A tyrosine on a β-strand, offering both an aromatic face and a hydroxyl group, was the most distinctive residue of the site studied on the putative sulphur relay protein TusB/DsrH from Vibrio. The binder was an antibody Fv of 232 residues. All structures and binding outcomes described here were computed, and none was measured.

Target sequence: MLHIIKTQSAIADAMSYVSDNDAILLVEDAVYVSNTEHSGFTHLSKSISQCYVLEADLNARGVVGFVNSNIQVVDFLGWVALTEQYQQSMTWE

Starting Fv: VH: QVELVQSGAEVKKPGESLKISCKGSGYSSGSRLVGWVRQAPGKGLEWMGIISLSYGPTRYSPSFQGQVTISADKSISTAYLQWSSLKASDTAMYYCARVFIGRNTNDYLYWGQGTLVTVSS VL: DIALTQPASVSGSPGQSITISCTGTSSNIGGGRPVSWYQQHPGKAPKLMIYEDSKRPSGVSNRFSGSKSGNTASLTISGLQAEDEADYYCSSPGRILTDQVFGGGTKLTVL

Here is the predicted structure of the unmutated complex.
């Protein structure tokens, strides 16, 4: 399952449904949670190796320099690849 | 079973154009990413760039941006590597590979057999 | 992105264990970016031997193991055999996941 999370407030609920074979993609305002100092970051910690964040949304918000180093930054090519590798996706907002 | 078949070896002169191909076949439930890798004679592997056979944005290594064109024909699952004007320094083996993304990695799992390009006067 | 440094060559005798190092920086390997290892025999395409630092693809012998500590990843080959003689490349994604960085390669000789 690919979990696409669009808001900061959706992080906790989304992460409660993540299994070991899932991926998490942070887009839109959810990209702020990729900062280790963000209060919501602790929801990601146990699944950090499964976390991705969209470069375009980081750049739009001026926060690309604050992403935790264990979260991989993807461009649109990487997003397309994730949707191909996971047959189902769920959007959280 | 995933298989990548590349076009045959090429012998060219400086200034000539060339387009080599990488055709994918077999069942794939994963990424349709195809990466291109150069290996000059006696040298190491060099990443050139990557393209999706599904949706066409291309990403280049800075060293190869503007030096080659990576493209795809999605209807026949084929990626291409193209030069408008070959140089002697383009003499190398060129590999394509099917790339998988998972757990924050990009793994070159299935490789084509390679295409040897020789550019000599 | 930043180069990954490997020794140019290593050697060992049949039955021994050898280790090939791959050294990056705190911004890549030391920052948690995963490391993969490829084996290449002369005239052949590379083959993925290790991914996600230490995992083996199906069909890869358990004589091959990977580890990572600090800024350095390591490939260890136990029970060295003649067919292990090849070039070995480490690799890791760039800052953008779809970018790729290869190490310079290590020639393994089995004496």
């Amino acid at each position: 399952m690919l979990h696409i999370i669009k808001t900061q407030s959706a992080i906790a609920d989304a992460m409660s449904y993540v299994s070991d074979n899932d991926a998490i993609l942070l887009v839109e305002d959810a990209v702020y949670v990729s900062n280790t100092e963000h209060s919501g970051f602790t929801h990601l910690s146990k699944s950090i190796s499964q976390c991705y964040v969209l470069e375009a949304d980081l750049n739009a918000r001026g926060v690309v320099g604050f992403v935790n180093s264990n979260i991989q930054v993807v461009d649109f090519l990487g997003w397309v690849a994730l949707t191909e590798q996971y047959q189902q996706s769920m959007t959280w907002e | 079973q995933v298989e990548l078949v590349q076009s045959g070896a090429e012998v060219k002169k400086p200034g000539e154009s060339l387009k080599i191909s990488c055709k994918g076949s077999g069942y794939s439930s994963g990424s349709r990413l195809v990466g291109w890798v150069r290996q000059a004679p006696g040298k190491g592997l060099e990443w050139m760039g990557i393209i999706s056979l599904s949706y066409g944005p291309t990403r280049y290594s800075p060293s190869f941006q503007g030096q080659v064109t990576i493209s795809a024909d999605k209807s026949i699952s084929t990626a291409y590597l193209q030069w408008s004007s070959l140089k002697a320094s383009d003499t190398a083996m060129y590999y394509c590979a099917r790339v998988f993304i998972g757990r924050n990695t990009n793994d070159y799992l299935y490789w084509g057999q390679g295409t040897l390009v020789t550019v000599s006067s | 992105d930043i180069a990954l440094t490997q020794p140019a060559s290593v050697s060992g005798s049949p039955g021994q264990s050898i280790t090939i190092s791959c050294t990056g920086t705190s911004s890549n390997i030391g920052g948690g970016r995963p490391v993969s290892w490829y084996q290449q025999h002369p005239g052949k395409a590379p083959k993925l031997m290790i991914y996600e630092d230490s995992k083996r693809p199906s069909g890869v012998s358990n004589r091959f193991s990977g580890s990572k500590s600090g800024n350095t990843a390591s490939l260890t080959i136990s029970g060295l055999q003649a067919e292990d003689e090849a070039d070995y490349y480490c690799s890791s994604p760039g800052r953008i996941l779809t970018d790729q960085v290869f190490g310079g390669g290590t020639k393994l000789t089995v004496l």

Binder residues carry H: or L: for the heavy or light chain and are numbered sequentially along each, not by an antibody scheme; target residues have no prefix. Initially, CDR-L3 paired with the backbone of V73, CDR-H3 reached Y52 and Q85, and the other heavy-chain loops lay along the helix bearing L77 and E84. Each round modified the working design, the best so far, and was judged against it.

In round 1, L:T98→R was predicted to impair binding severely. The threonine had hydrogen-bonded to D75 and rested against L77. Although arginine can pair with aspartate, it may have been too long for this position; the complex could not be modelled reliably, so the cause remained uncertain.

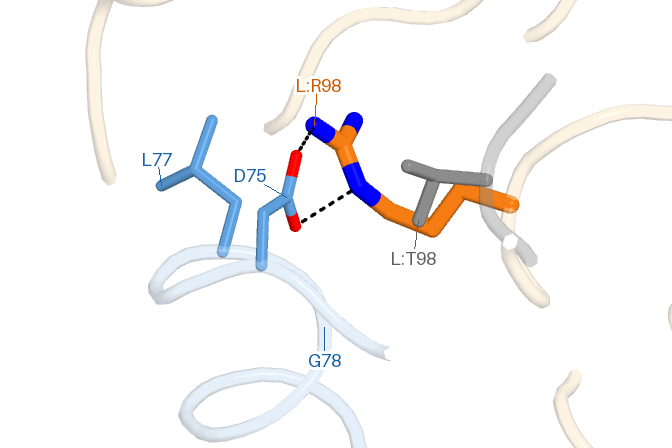
L:T98→R beside D75, L77 and G78, with the old side chain gray, the new one orange and target residues blue. Dashes in these pictures mark polar contacts in a single prediction; the text follows the consensus of the predictions, so the two can differ.

Round 2 combined H:I101→G with L:T98→I, and computed binding went up. Glycine gave up contacts with G78, A81, L82 and Q85, while L:I98 stayed against L77 without the hydrogen bond to D75. The pose shifted, with H:S31 bonding to E84 and the backbones of H:G102 and H:R103 to Q85. A more flexible CDR-H3 and a nonpolar partner for L77 could both have helped, but this round did not separate them. Both replacements entered the working design.

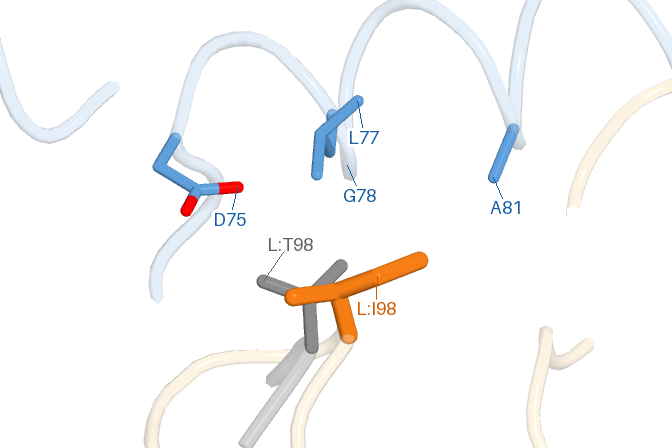
L:T98→I with D75, L77, G78 and A81.

H:R103→G, in round 3, left predicted binding about the same and was not kept. Arginine had bonded to the backbone of S49 and, through its own backbone, to Y52 and Q85, whereas glycine only grazed Q85. Those bonds apparently gave little net benefit.

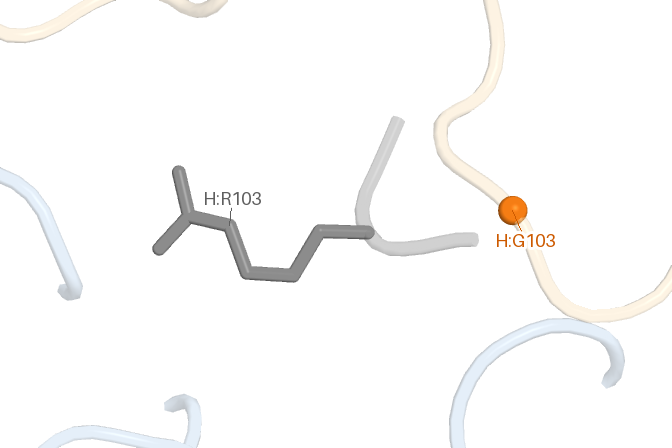
H:R103→G, with the old binder laid onto the new pose and no target residue near enough to draw.

With H:T58→I and L:R95→V, the round 4 variant was predicted to bind worse. H:58 scarcely reached L77 in either form. Valine preserved the backbone pairing with V73 but lost the arginine's contact with S69 and its hydrogen bonds to the backbones of V67 and I71. The loss of a long donor side chain was the likelier cause, though it was not tested alone.

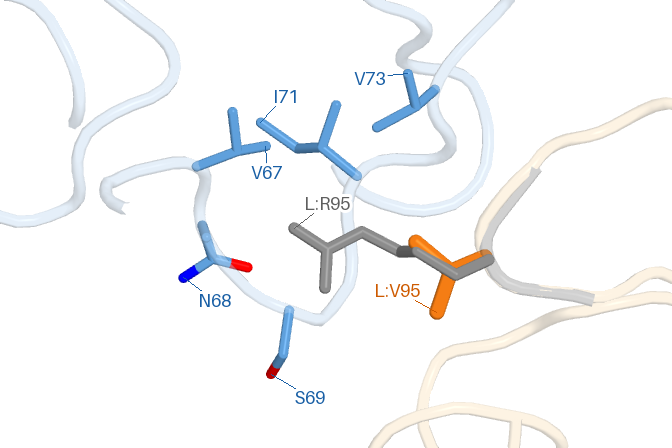
L:R95→V with V67, S69, I71 and V73.

Round 5 introduced H:T58→Y and L:S27→Y and was far inferior by the score. Both original residues were marginal to the interface, and neither tyrosine found a firm partner. Elsewhere, H:Y55 and H:P57 came away from F76, which may have cost more than L:R33 recovered through new bonds to the backbones of S69 and I71.

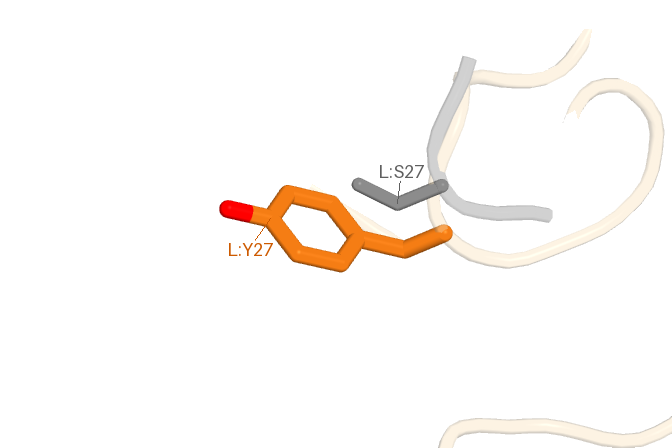
L:S27→Y, with the old binder superposed on the new pose and no target residue within drawing range.

The round 6 pair, L:R33→Y and L:L97→S, was predicted to diminish binding. Tyrosine kept the contact with Q72 and added N70. Serine still paired with V73 and touched Y52, now along with Q72, but lacked the leucine's reach to V74 and L82. A small polar group probably covered this hydrophobic patch poorly, although either replacement could have contributed.

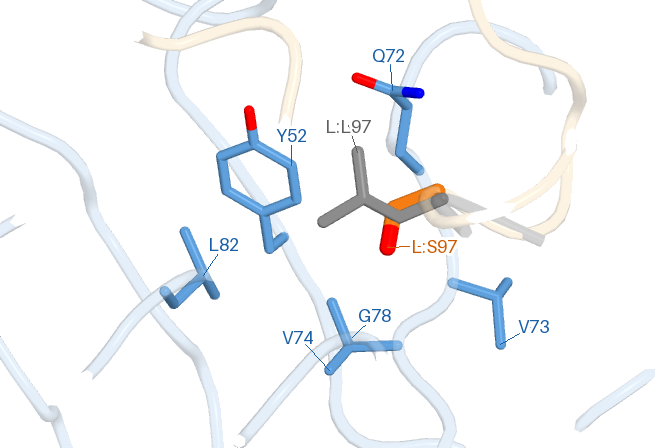
L:L97→S among Y52, Q72, V73, V74 and L82.

Computed binding was essentially unchanged by L:G32→A in round 7. Where glycine had only brushed S49, alanine lay against I48, S49 and N70 and made a backbone hydrogen bond to N70. The added contacts brought no evident advantage, and glycine stayed.

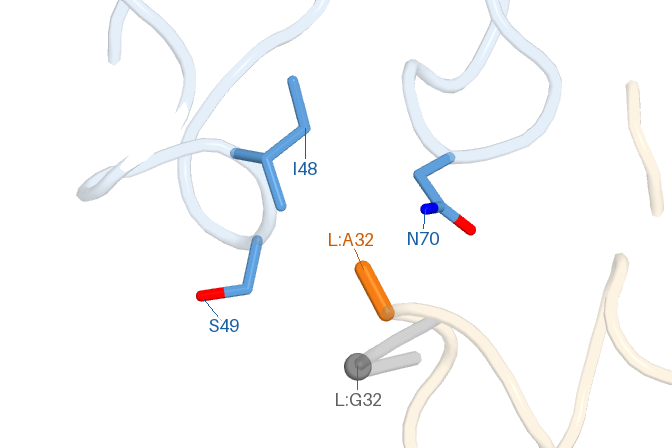
L:G32→A with I48, S49 and N70.

In round 8, L:L97→F was predicted to improve binding. Phenylalanine retained Y52, L82 and the backbone pairing with V73, and exchanged V74 for Q72 and G78. In CDR-H3, H:N104 gained hydrogen bonds to Y52 and Y86, and H:T105 a backbone bond to Q85, while H:R32 and H:R103 lost backbone bonds to E84 and Q85, respectively. The larger ring plausibly filled the space between strand and helix more fully. It was carried forward.

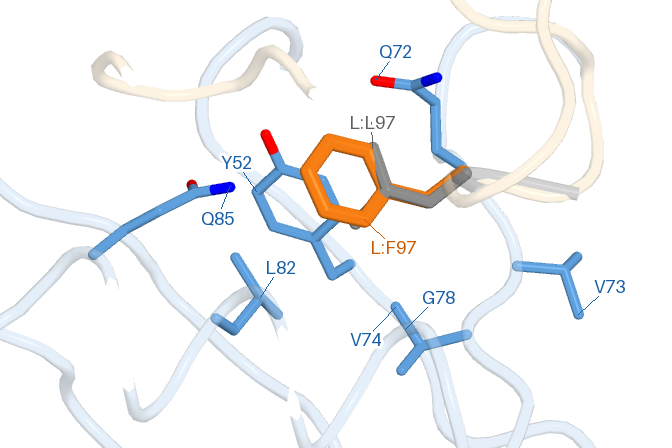
L:L97→F among Y52, Q72, V73, G78 and L82.

Round 9 made L:R33→S and L:I98→V, and computed binding went down sharply. Serine no longer reached Q72, and valine held L77 but not G78. The bond from H:N104 to Y86 also disappeared. Both side chains had been shortened, and either may have loosened the fit.

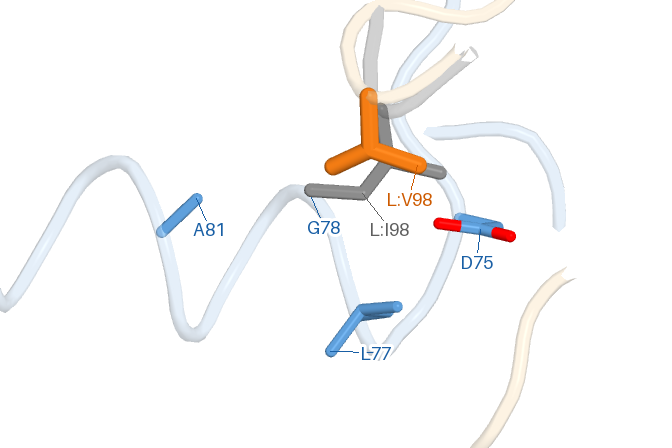
L:I98→V with D75, L77, G78 and A81.

The round 10 variant, L:G31→R, was predicted to bind far worse. Glycine had only skimmed S49 and N70, whereas arginine hydrogen-bonded to S69 and N70. However, H:Y55 left F76, and H:N104 lost its bonds to Q85 and Y86. New bonds at the rim seemed to have come at the expense of more valuable heavy-chain contacts.

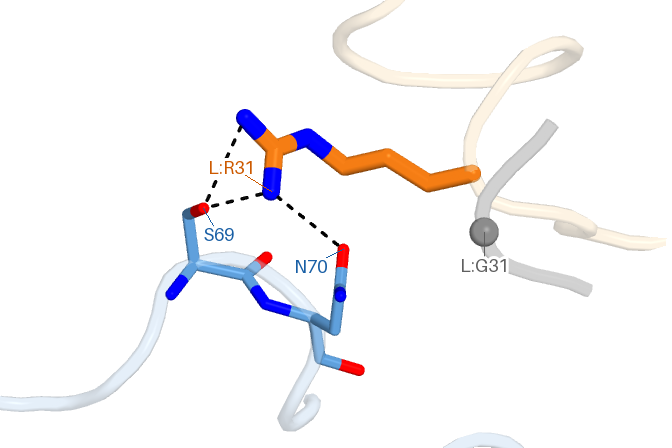
L:G31→R beside S69 and N70.

Together, H:S31→K and H:N104→W were predicted to diminish binding greatly in round 11. Lysine bonded to Q85, where serine had bonded to E84. Tryptophan lay against Q72, abandoning the asparagine's bonds to Y52, Q85 and Y86, and H:T105 and H:N106 also lost their bonds to Q85. The bulky ring probably could not support the polar network formed around a small amide, though the lysine's share was unknown.

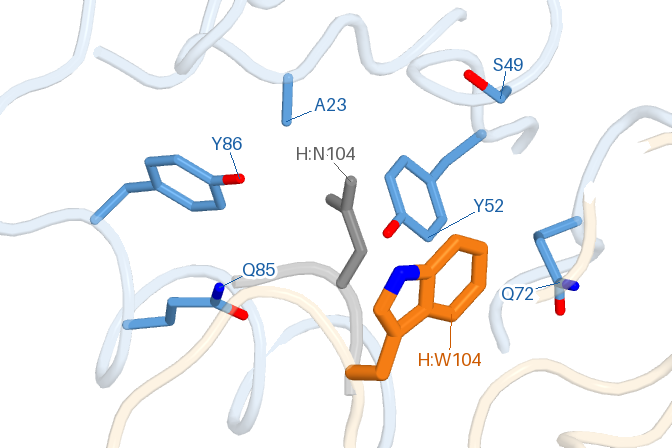
H:N104→W with Y52, Q72, Q85 and Y86.

Round 12 restored a starting residue with L:I98→T, which proved far inferior by the score. Threonine touched L77 but lost G78, and its original bond to D75 did not return. H:N104 lost its bonds to Y52 and Y86, and H:T105 its bond to Q85. This single replacement showed that isoleucine mattered in the working design, perhaps because its nonpolar bulk on the helix also kept CDR-H3 in position.

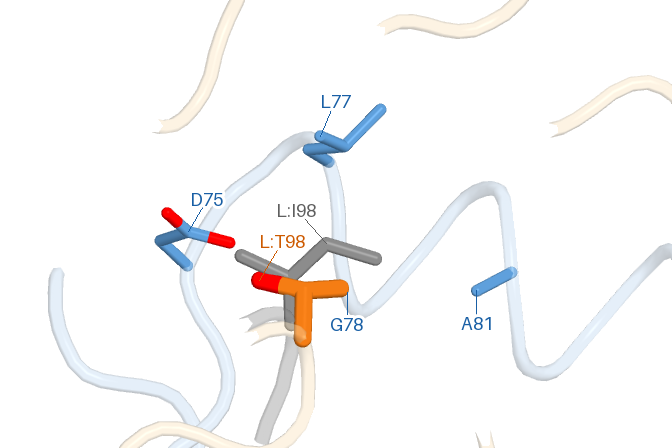
L:I98→T beside D75, L77, G78 and A81.

For H:I50→L with L:G94→E, in round 13, computed binding went down steeply. H:I50 had made only glancing contact with L77, while the backbone of L:G94 had bonded to Q72. No dependable pose emerged, so contacts could not explain the result. Glycine allows backbone angles that glutamate disfavors, and CDR-L3 may have needed them.

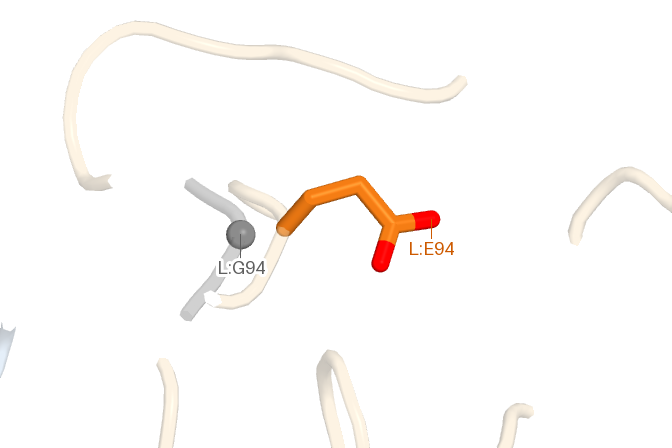
L:G94→E, with no target residue close enough to show.

In round 14, L:G31→E and L:I96→F were predicted to impair binding strongly. Glutamate bonded to N70, phenylalanine extended the isoleucine's contact with V73 to E55 and D75, and H:R59 formed a salt bridge with D75. These gains did not account for the outcome. Both charges had now fared poorly at L:31, consistent with a preference for glycine, although only arginine had been tested alone.

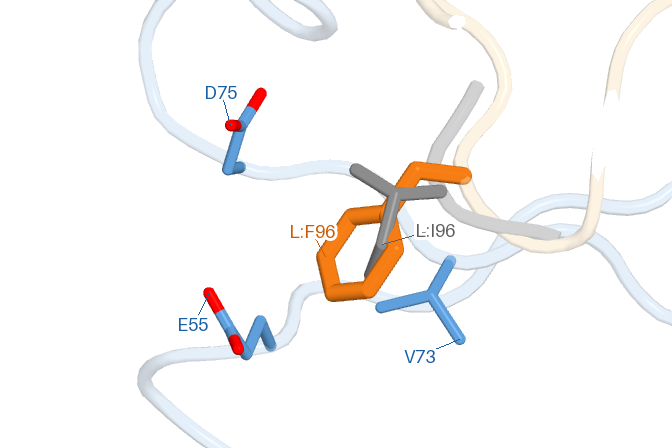
L:I96→F with E55, V73 and D75.

Round 15 coupled H:T105→I with L:I98→T, and the variant was predicted to bind worse. H:I105 traded a backbone bond to Q85 for packing against Y52, G78, A81 and L82, while L:T98 retained only faint contact with the helix. The pose shifted, and H:N104 lost its bond to Y52. The setback was smaller than with L:I98→T alone, suggesting that the new packing partly compensated.

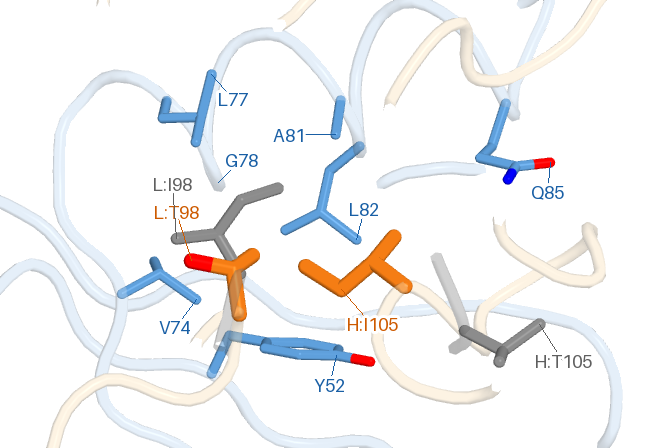
H:T105→I and L:I98→T with Y52, L77, G78, A81, L82 and Q85.

H:N104→Q and L:R33→N made the round 16 variant far inferior by the score. Glutamine bonded to the backbone of S49 instead of Y52, Q85 and Y86. L:N33 hardly reached Q72, on which arginine had rested, and L:G94 lost its bond to that residue. One extra methylene may have misplaced the amide at H:104, but the weaker hold on Q72 could equally have contributed.

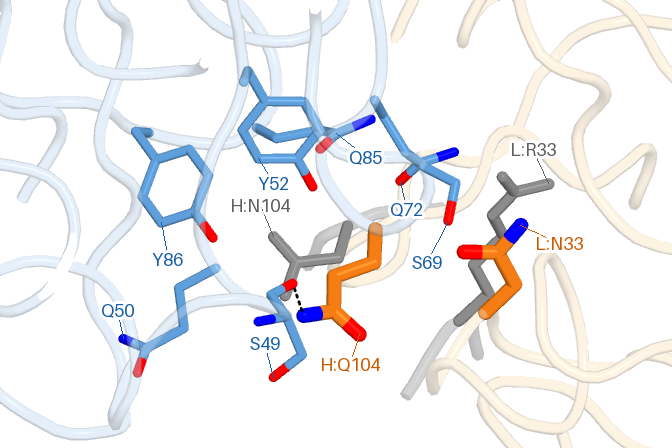
H:N104→Q and L:R33→N with S49, Y52, Q72, Q85 and Y86.

The best design overall was that of round 8, carrying H:I101→G, L:L97→F and L:T98→I. It was predicted to bind far better than the starting Fv, and its interface was modelled with confidence.

Final Fv: VH: QVELVQSGAEVKKPGESLKISCKGSGYSSGSRLVGWVRQAPGKGLEWMGIISLSYGPTRYSPSFQGQVTISADKSISTAYLQWSSLKASDTAMYYCARVFGGRNTNDYLYWGQGTLVTVSS VL: DIALTQPASVSGSPGQSITISCTGTSSNIGGGRPVSWYQQHPGKAPKLMIYEDSKRPSGVSNRFSGSKSGNTASLTISGLQAEDEADYYCSSPGRIFIDQVFGGGTKLTVL

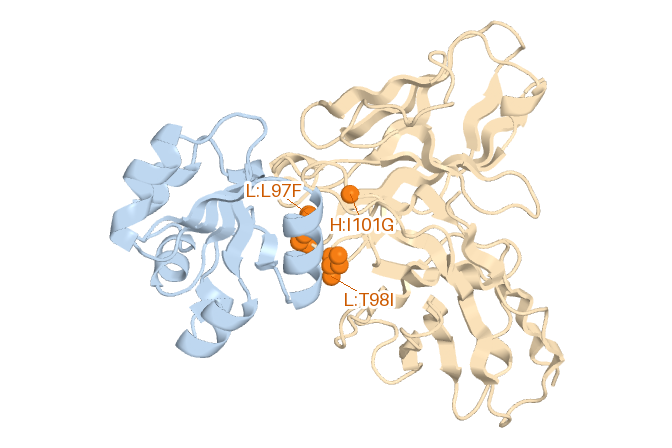
The final complex, with the target pale blue, the binder pale orange and the side chains that differ from the start as orange spheres.

Against this target, the predictions favored a CDR-L3 that paired with the backbone of V73 and presented two substantial nonpolar side chains: an aromatic ring at L:97 against Y52, Q72, G78 and L82, and isoleucine at L:98 against L77 and G78. They also favored a polar CDR-H3 segment, H:N104 to H:N106, bonded to Y52, Q85 and Y86, and CDR-H2 resting on F76. Paired replacements gave more tentative support to a short amide at H:104, glycine at H:101 and L:94, and long arginine side chains at L:95 for the backbones of V67 and I71 and at L:33 for Q72. The predictions disfavored smaller or polar residues at L:97 and L:98, charged residues at L:31, and added contacts at the rim that disturbed the network around Y52.